# Side-chain changes in a minibinder against a Bacillota DUF2442 domain-containing protein

Target, a DUF2442 domain-containing protein from Bacillota: MEGRPITKVEPMENGMLQVTFDTGNFVTVDMKPRFTGFRFGALQHSDIWNSADTDGSFVHWYKSGCPAPVAELAYDEIMKMTLGKSY

Starting binder: MKRVVRVFKKDGYIVVELSDGTEVTLFPEHKADFEGTLSFYVKDGFAHVIIKKPDPTNILSIKVEDLLNQ

Modelled complex:
């Protein structure tokens, strides 16, 4: 994917992540099922959850004082979470 | 005037049916493998497609204008 499909990300209450695409369409994804796993467990902490931002291709989350993201999601992963069998 | 009348799964993709019988495939690059139900409502210029995988519920929000201008 060479484009920048993500234009906005909004971390919302109850683990809901709203991701707006370059078309103006958006998805609202329930991330809560993934908070028990190693990859996204840090998102249970509200300061990390609310740090969500995007570079156009990924959603990133950060721990205060750390320049590297503690978690990230690619556009294709967001679509797989939305449309796929597993969370 | 055309309107969204149905949302369903067809051949592994989410499909929107319009009142004139036209079908629009959503996100044709991404297989819709979920096991669950689809419903929708239209509000503020979007068709909000609700995907229930019993729990949790995910929502795709698609501009109605884009669907109707196919």
């Amino acid at each position: 994917m060479e484009g920048r499909p993500i234009t906005k990300v909004e971390p919302m209450e109850n683990g809901m992540l709203q991701v707006t695409f370059d078309t103006g369409n958006f998805v609202t994804v329930d991330m809560k099922p993934r908070f028990t796993g190693f990859r996204f467990g840090a998102l249970q902490h509200s300061d990390i959850w609310n740090s969500a931002d995007t570079d156009g291709s990924f959603v990133h989350w950060y721990k205060s004082g750390c320049p590297a993201p503690v978690a990230e999601l690619a556009y294709d992963e967001i679509m797989k979470m939305t449309l796929g069998k597993s969370y | 005037m055309k309107r969204v009348v149905r949302v369903f799964k067809k051949d592994g993709y989410i499909v929107v049916e319009l009142s004139d019988g036209t079908e629009v495939t959503l996100f044709p690059e991404h297989k819709a493998d979920f096991e669950g139900t689809l419903s929708f409502y239209v509000k503020d210029g979007f068709a909000h497609v609700i995907i229930k995988k019993p729990d949790p519920t995910n929502i795709l929000s698609i501009k109605v204008e884009d669907l109707l201008n196919q």

All structures and binding outcomes described here were computed by a model, and none was measured experimentally.

## Candidate 1: D33S and H48M

Changing the binder at D33S and H48M weakened the modelled interaction. Serine kept loop position 33's backbone hydrogen bond with target L83, and methionine, like histidine, only grazed target F26. Elsewhere, binder A32 lost contact with L83, and binder K63 lost its hydrogen bond to the target T23 backbone. Neither change could be blamed individually.

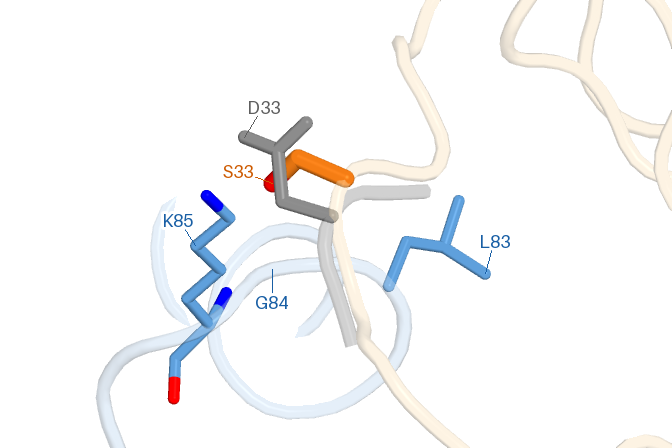
D33S beside target L83, G84 and K85, with the old side chain in gray, the new in orange and target residues in blue. These views use one predicted model apiece and draw its polar contacts as dashes; the discussion ignores those that don't recur across predictions.

## Candidate 2: F46Q and K63R

With F46Q and K63R, the design was far less likely to bind, by the model. The F46 ring had rested against target F26, which glutamine scarcely reached. K63, on the binder's sixth strand, had engaged target T23, G24 and N25, whereas arginine only brushed N25. Losing aromatic packing, loosening the strand's end, or both could explain the result.

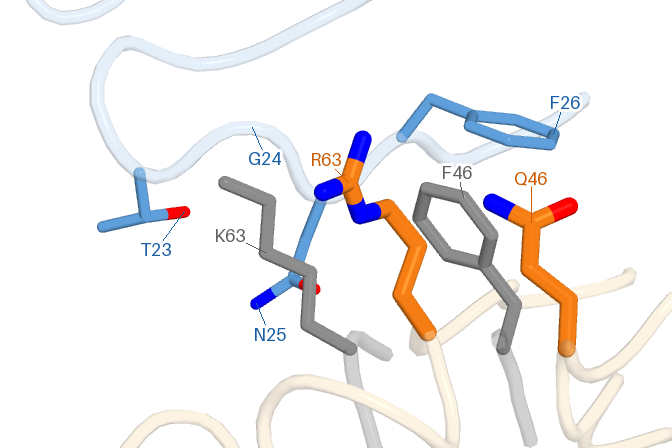
K63R and F46Q with target T23, G24, N25 and F26.

## Candidate 3: I14A and E35K

The modelled interaction became weaker with I14A and E35K. Position 14, on the second strand, lay only marginally against target L83 before and after. Loop residue E35 had been just within reach of target K85, while lysine found no lasting partner. These contacts explained little; poorer packing within the binder or repulsion between the lysines may have contributed.

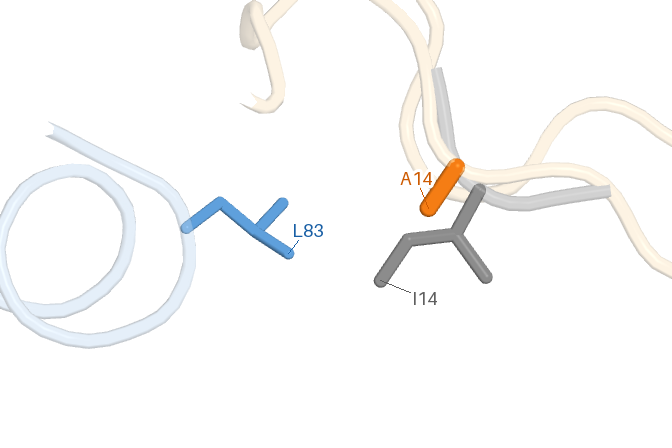
I14A beside target L83.

## Candidate 4: F27E and A32V

F27E and A32V made predicted binding much less likely. Binder loop residue F27 had lain against target F21 and M79. Glutamate reached M79 and L83 and hydrogen-bonded to Y75, but gave up F21, and a charge probably suited this hydrophobic patch poorly. Valine kept position 32's contact with L83, although binder D33 and F34 lost their backbone bonds to that residue.

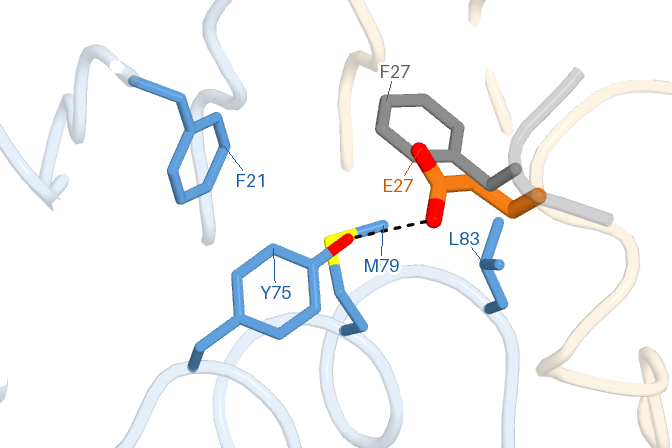
F27E among target F21, Y75, M79 and L83.

## Candidate 5: A32V

On its own, A32V weakened the modelled interaction. Valine met target L83 as alanine had, and binder D33 gained a backbone bond with target K85, but binder F34 lost its backbone bond with L83. The branched side chain may have nudged the loop out of position. The smaller penalty here suggested that F27E had added to the previous candidate's loss.

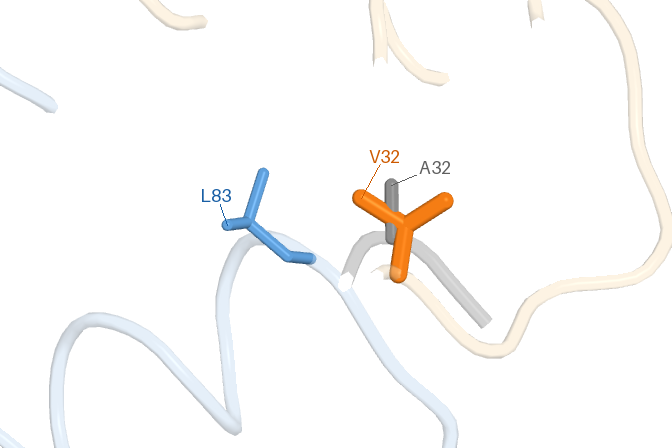
A32V next to target L83.

## Candidate 6: K31R and I62E

The candidate carrying K31R and I62E was far less likely to bind, and the model could not place it reliably on the target. In the baseline, loop residue K31 had skimmed target L83, while I62 on the sixth strand had leaned against target N25. Putting a charge in place of that hydrophobic strand residue seemed the more disruptive change, though this was not tested separately.

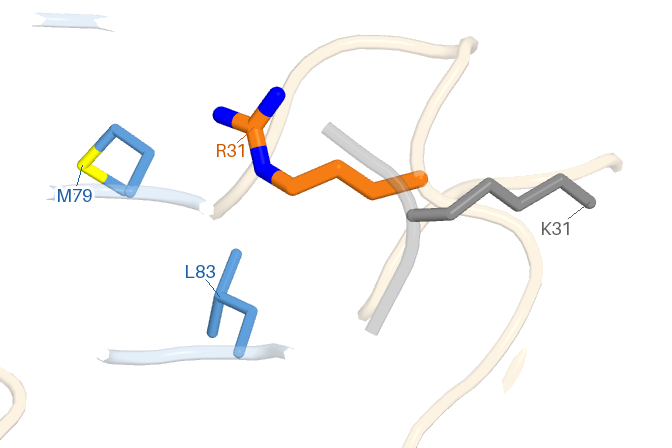
K31R with target M79 and L83, the variant overlaid on the earlier design's pose.

## Candidate 7: H30W and H48I

Pairing H30W with H48I lowered the predicted likelihood of binding. Binder H30 had contacted D76 and M79 on a target helix, and tryptophan extended this to Y75 and L83. Isoleucine lost position 48's faint contact with target F26, and binder N58 and K63 let go of target V29 and T23, respectively. Broader coverage of the helix apparently did not offset losses along the strands.

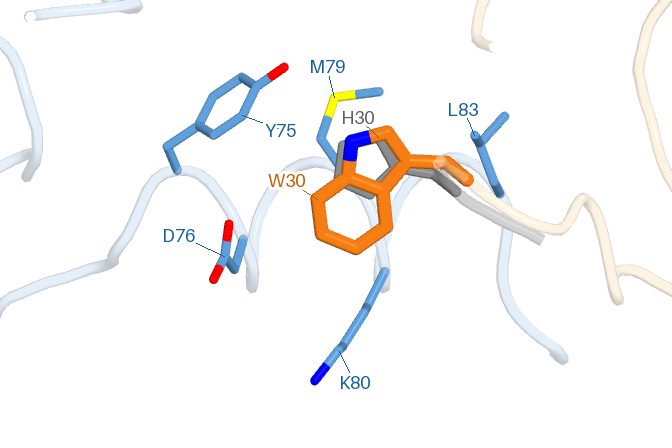
H30W with target Y75, D76, M79, K80 and L83.

## Candidate 8: L60Q

The single change L60Q left the modelled interaction much weaker. Glutamine sat against target V27 and T82, as leucine had, but probably paid a price for burying a polar amide there. Nearby on the sixth strand, binder N58 lost its contact with target V29 and its hydrogen bond to the target D30 backbone.

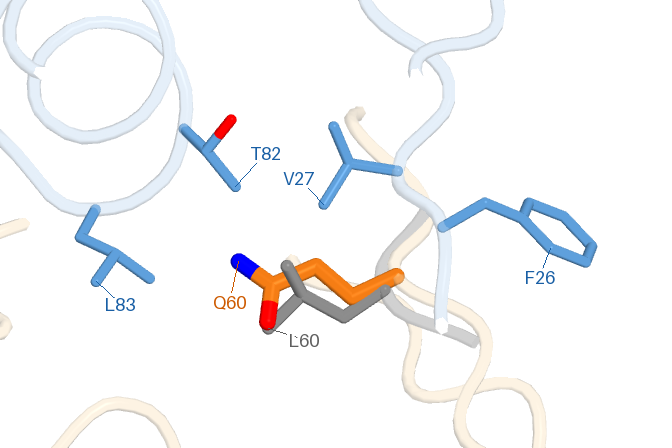
L60Q near target F26, V27, T82 and L83.

## Candidate 9: H30F and L60I

H30F and L60I strengthened the modelled interaction, and both were carried into the new baseline. Phenylalanine retained target D76 and M79 and added Y75, offering the helix a nonpolar ring smaller than tryptophan's. Isoleucine kept target V27 and T82 with a hydrophobic, β-branched side chain of the kind strands favor. Either change, or both, could have produced the gain.

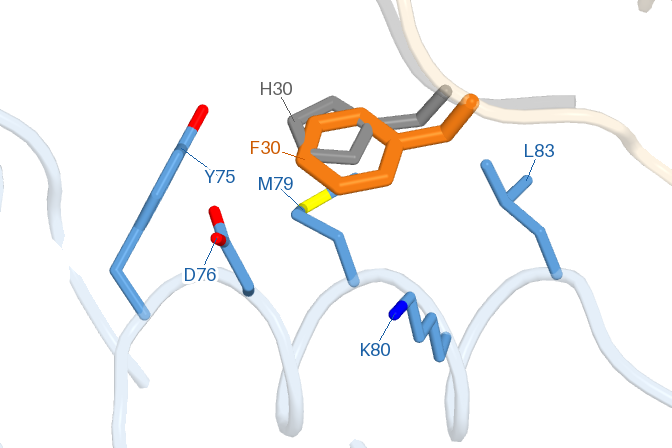
H30F with target Y75, D76, M79, K80 and L83.

## Candidate 10: D33L

D33L left the predicted likelihood of binding essentially unchanged and was not kept. Leucine preserved the backbone bond with target L83 and added contact with K85, while binder A32 slipped away from L83. Because the bond used the main chain and had also survived serine, it appeared to depend little on this side chain.

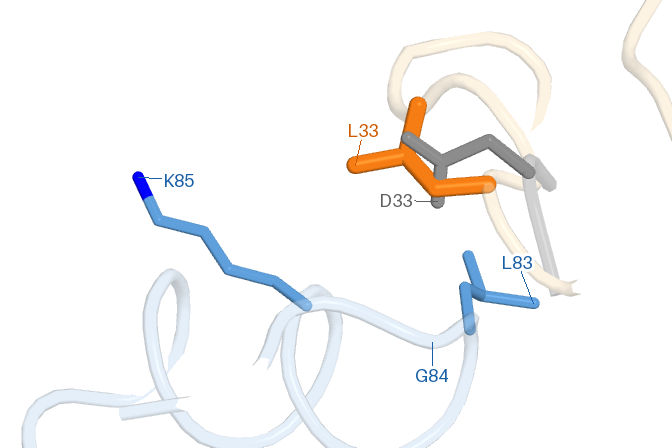
D33L beside target L83, G84 and K85.

## Candidate 11: I51Q

By the model, I51Q made binding more likely, and this candidate became the baseline. Isoleucine on the fifth strand had simply rested against target T82, whereas glutamine hydrogen-bonded to its backbone, plausibly satisfying an exposed carbonyl at the helix end. Binder D55 also left the like-charged target D30 and engaged K85 and S86, which may have helped.

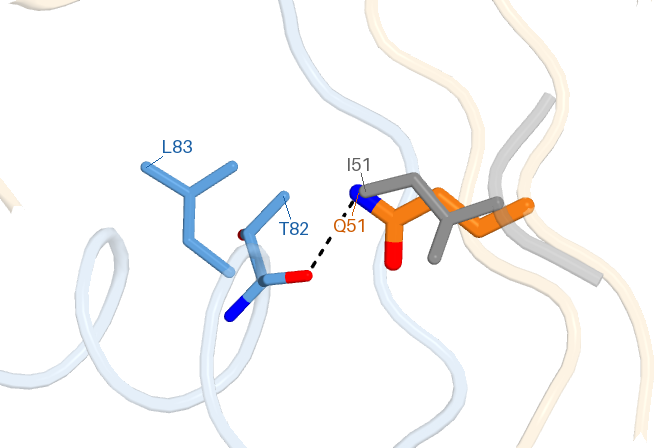
I51Q next to target T82 and L83.

## Candidate 12: F30A and A32F

The modelled interaction weakened sharply under F30A and A32F. Alanine gave up position 30's contacts with target Y75, D76 and M79. The new ring at 32 met target M79 and K80 instead of L83, and binder D33, F34 and Q51 lost their hydrogen bonds to the target backbone. As with valine, extra bulk at 32 may have displaced the loop.

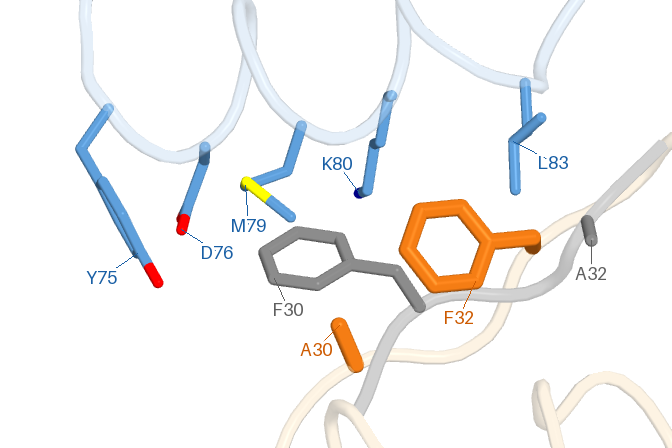
F30A and A32F with target Y75, D76, M79, K80 and L83.

## Candidate 13: E35Y and S61M

Binding was predicted to be far less likely with E35Y and S61M. In this baseline, binder E35 formed a salt bridge with target K85; tyrosine kept the contact but could not pair with the charge. Methionine retained serine's backbone bond and side-on contact with target F26. Binder D55 lost target K85 and S86, but the size of the drop was not clearly explained.

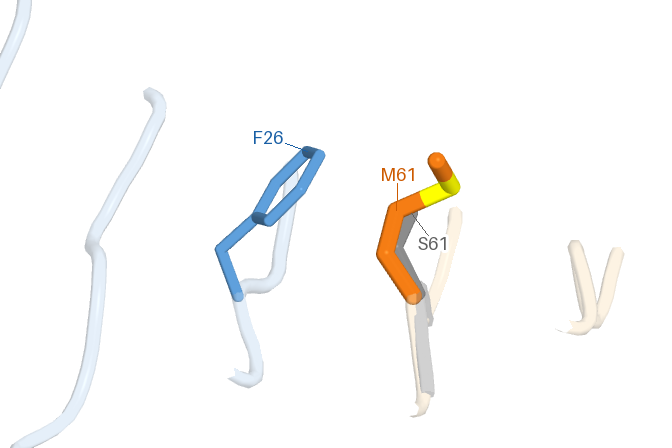
S61M beside target F26.

## Candidate 14: I59L

I59L greatly weakened the modelled interaction. Both residues formed the same backbone bond with target T28, while binder E35 and D55 lost contact with target K85, and D55 its bond to S86. The local contacts offered no explanation, but isoleucine's β-branching may have helped hold the sixth strand in shape.

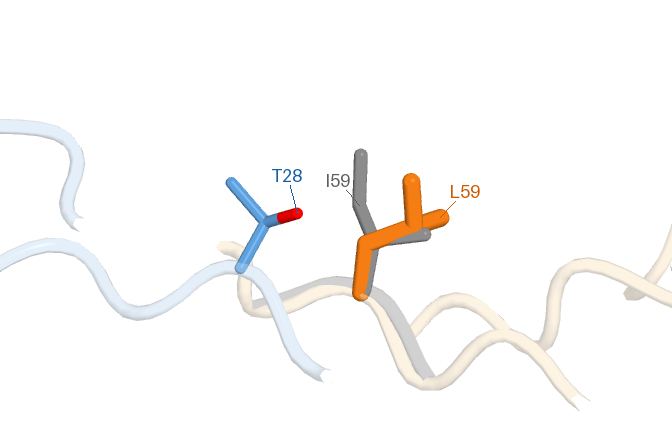
I59L next to target T28.

## Candidate 15: G12E and P56S

With G12E and P56S the modelled interaction grew stronger, and both changes entered the baseline. Loop position 12 stayed clear of the target. Serine kept proline's contact with target D30 but not those with P33 and S86. Binder F30 reached target K80 and binder K53 bonded to the M81 backbone, although the E35 salt bridge disappeared. Removing proline may have relaxed the strand's start, but the changes were not separated.

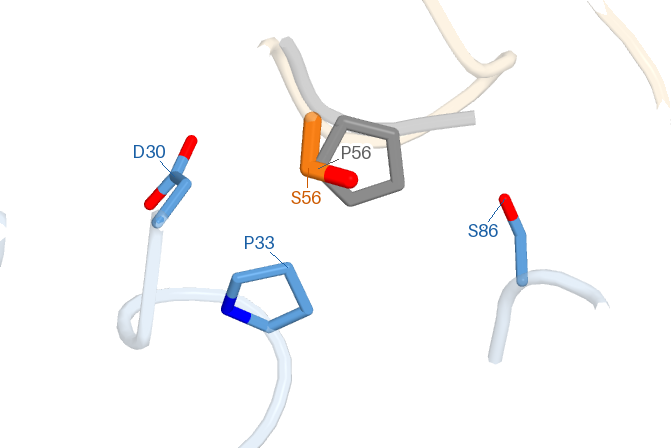
P56S with target D30, P33 and S86.

## Candidate 16: K53E

K53E made no appreciable difference to the modelled interaction and was not adopted. Lysine on the fifth strand had hydrogen-bonded to the backbone of target M81, T82 and G84, whereas glutamate made no persistent contact. New contacts from binder T57, N58 and D66 to target D30, T82 and N25, respectively, may have compensated.

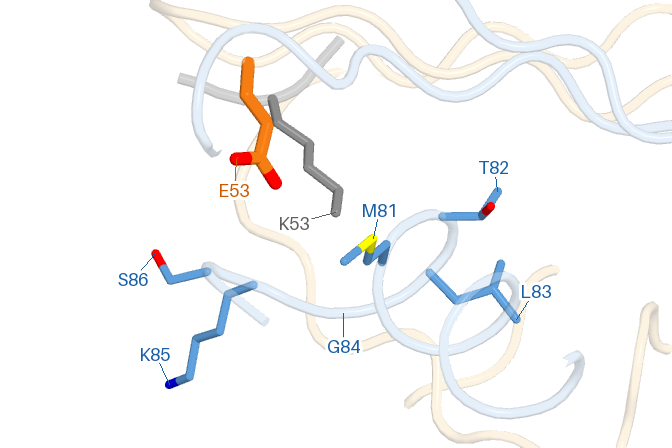
K53E near target residues M81 through S86.

## Final design and interface preferences

Candidate 15 was the best overall, carrying G12E, H30F, I51Q, P56S and L60I. It was predicted to be far more likely to bind than the start, with a confidently modelled interface.

Final binder: MKRVVRVFKKDEYIVVELSDGTEVTLFPEFKADFEGTLSFYVKDGFAHVIQKKPDSTNIISIKVEDLLNQ

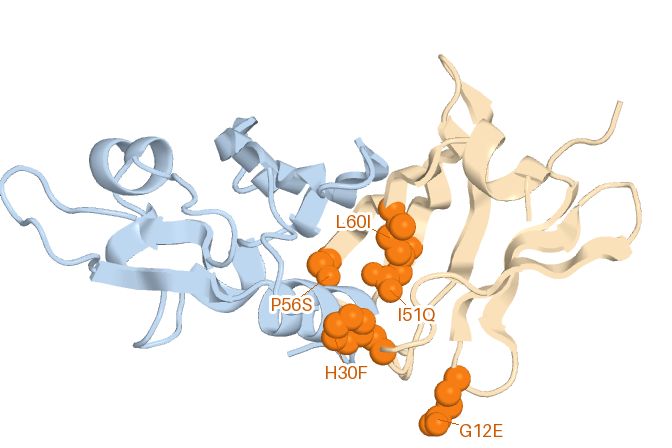
The whole final complex, with the target pale blue, the binder pale orange and side chains differing from the start as orange spheres.

The predictions favored a binder strand paired through its backbone with target F26 and T28. Along it, they preferred isoleucine at 59 and a hydrophobic residue at 60, facing target V27 and T82. The best design also retained S61, I62 and K63, with F46 against target F26, although these were only changed in pairs.

Against target F21 and the Y75 to L83 region, the predictions favored phenylalanine at binder positions 27 and 30, again on evidence from paired changes. A small alanine at 32 suited the loop whose backbone bonded to target L83, and glutamine at 51 suited the target T82 backbone. Binder positions 33 and 53 each tolerated a very different side chain.

The changes to avoid, by the model, were a polar residue at 60, leucine at 59, added bulk at 32 and, less certainly, charges at 27 or 62. Extra contacts did not ensure stronger predicted binding, particularly when backbone hydrogen bonds were lost elsewhere.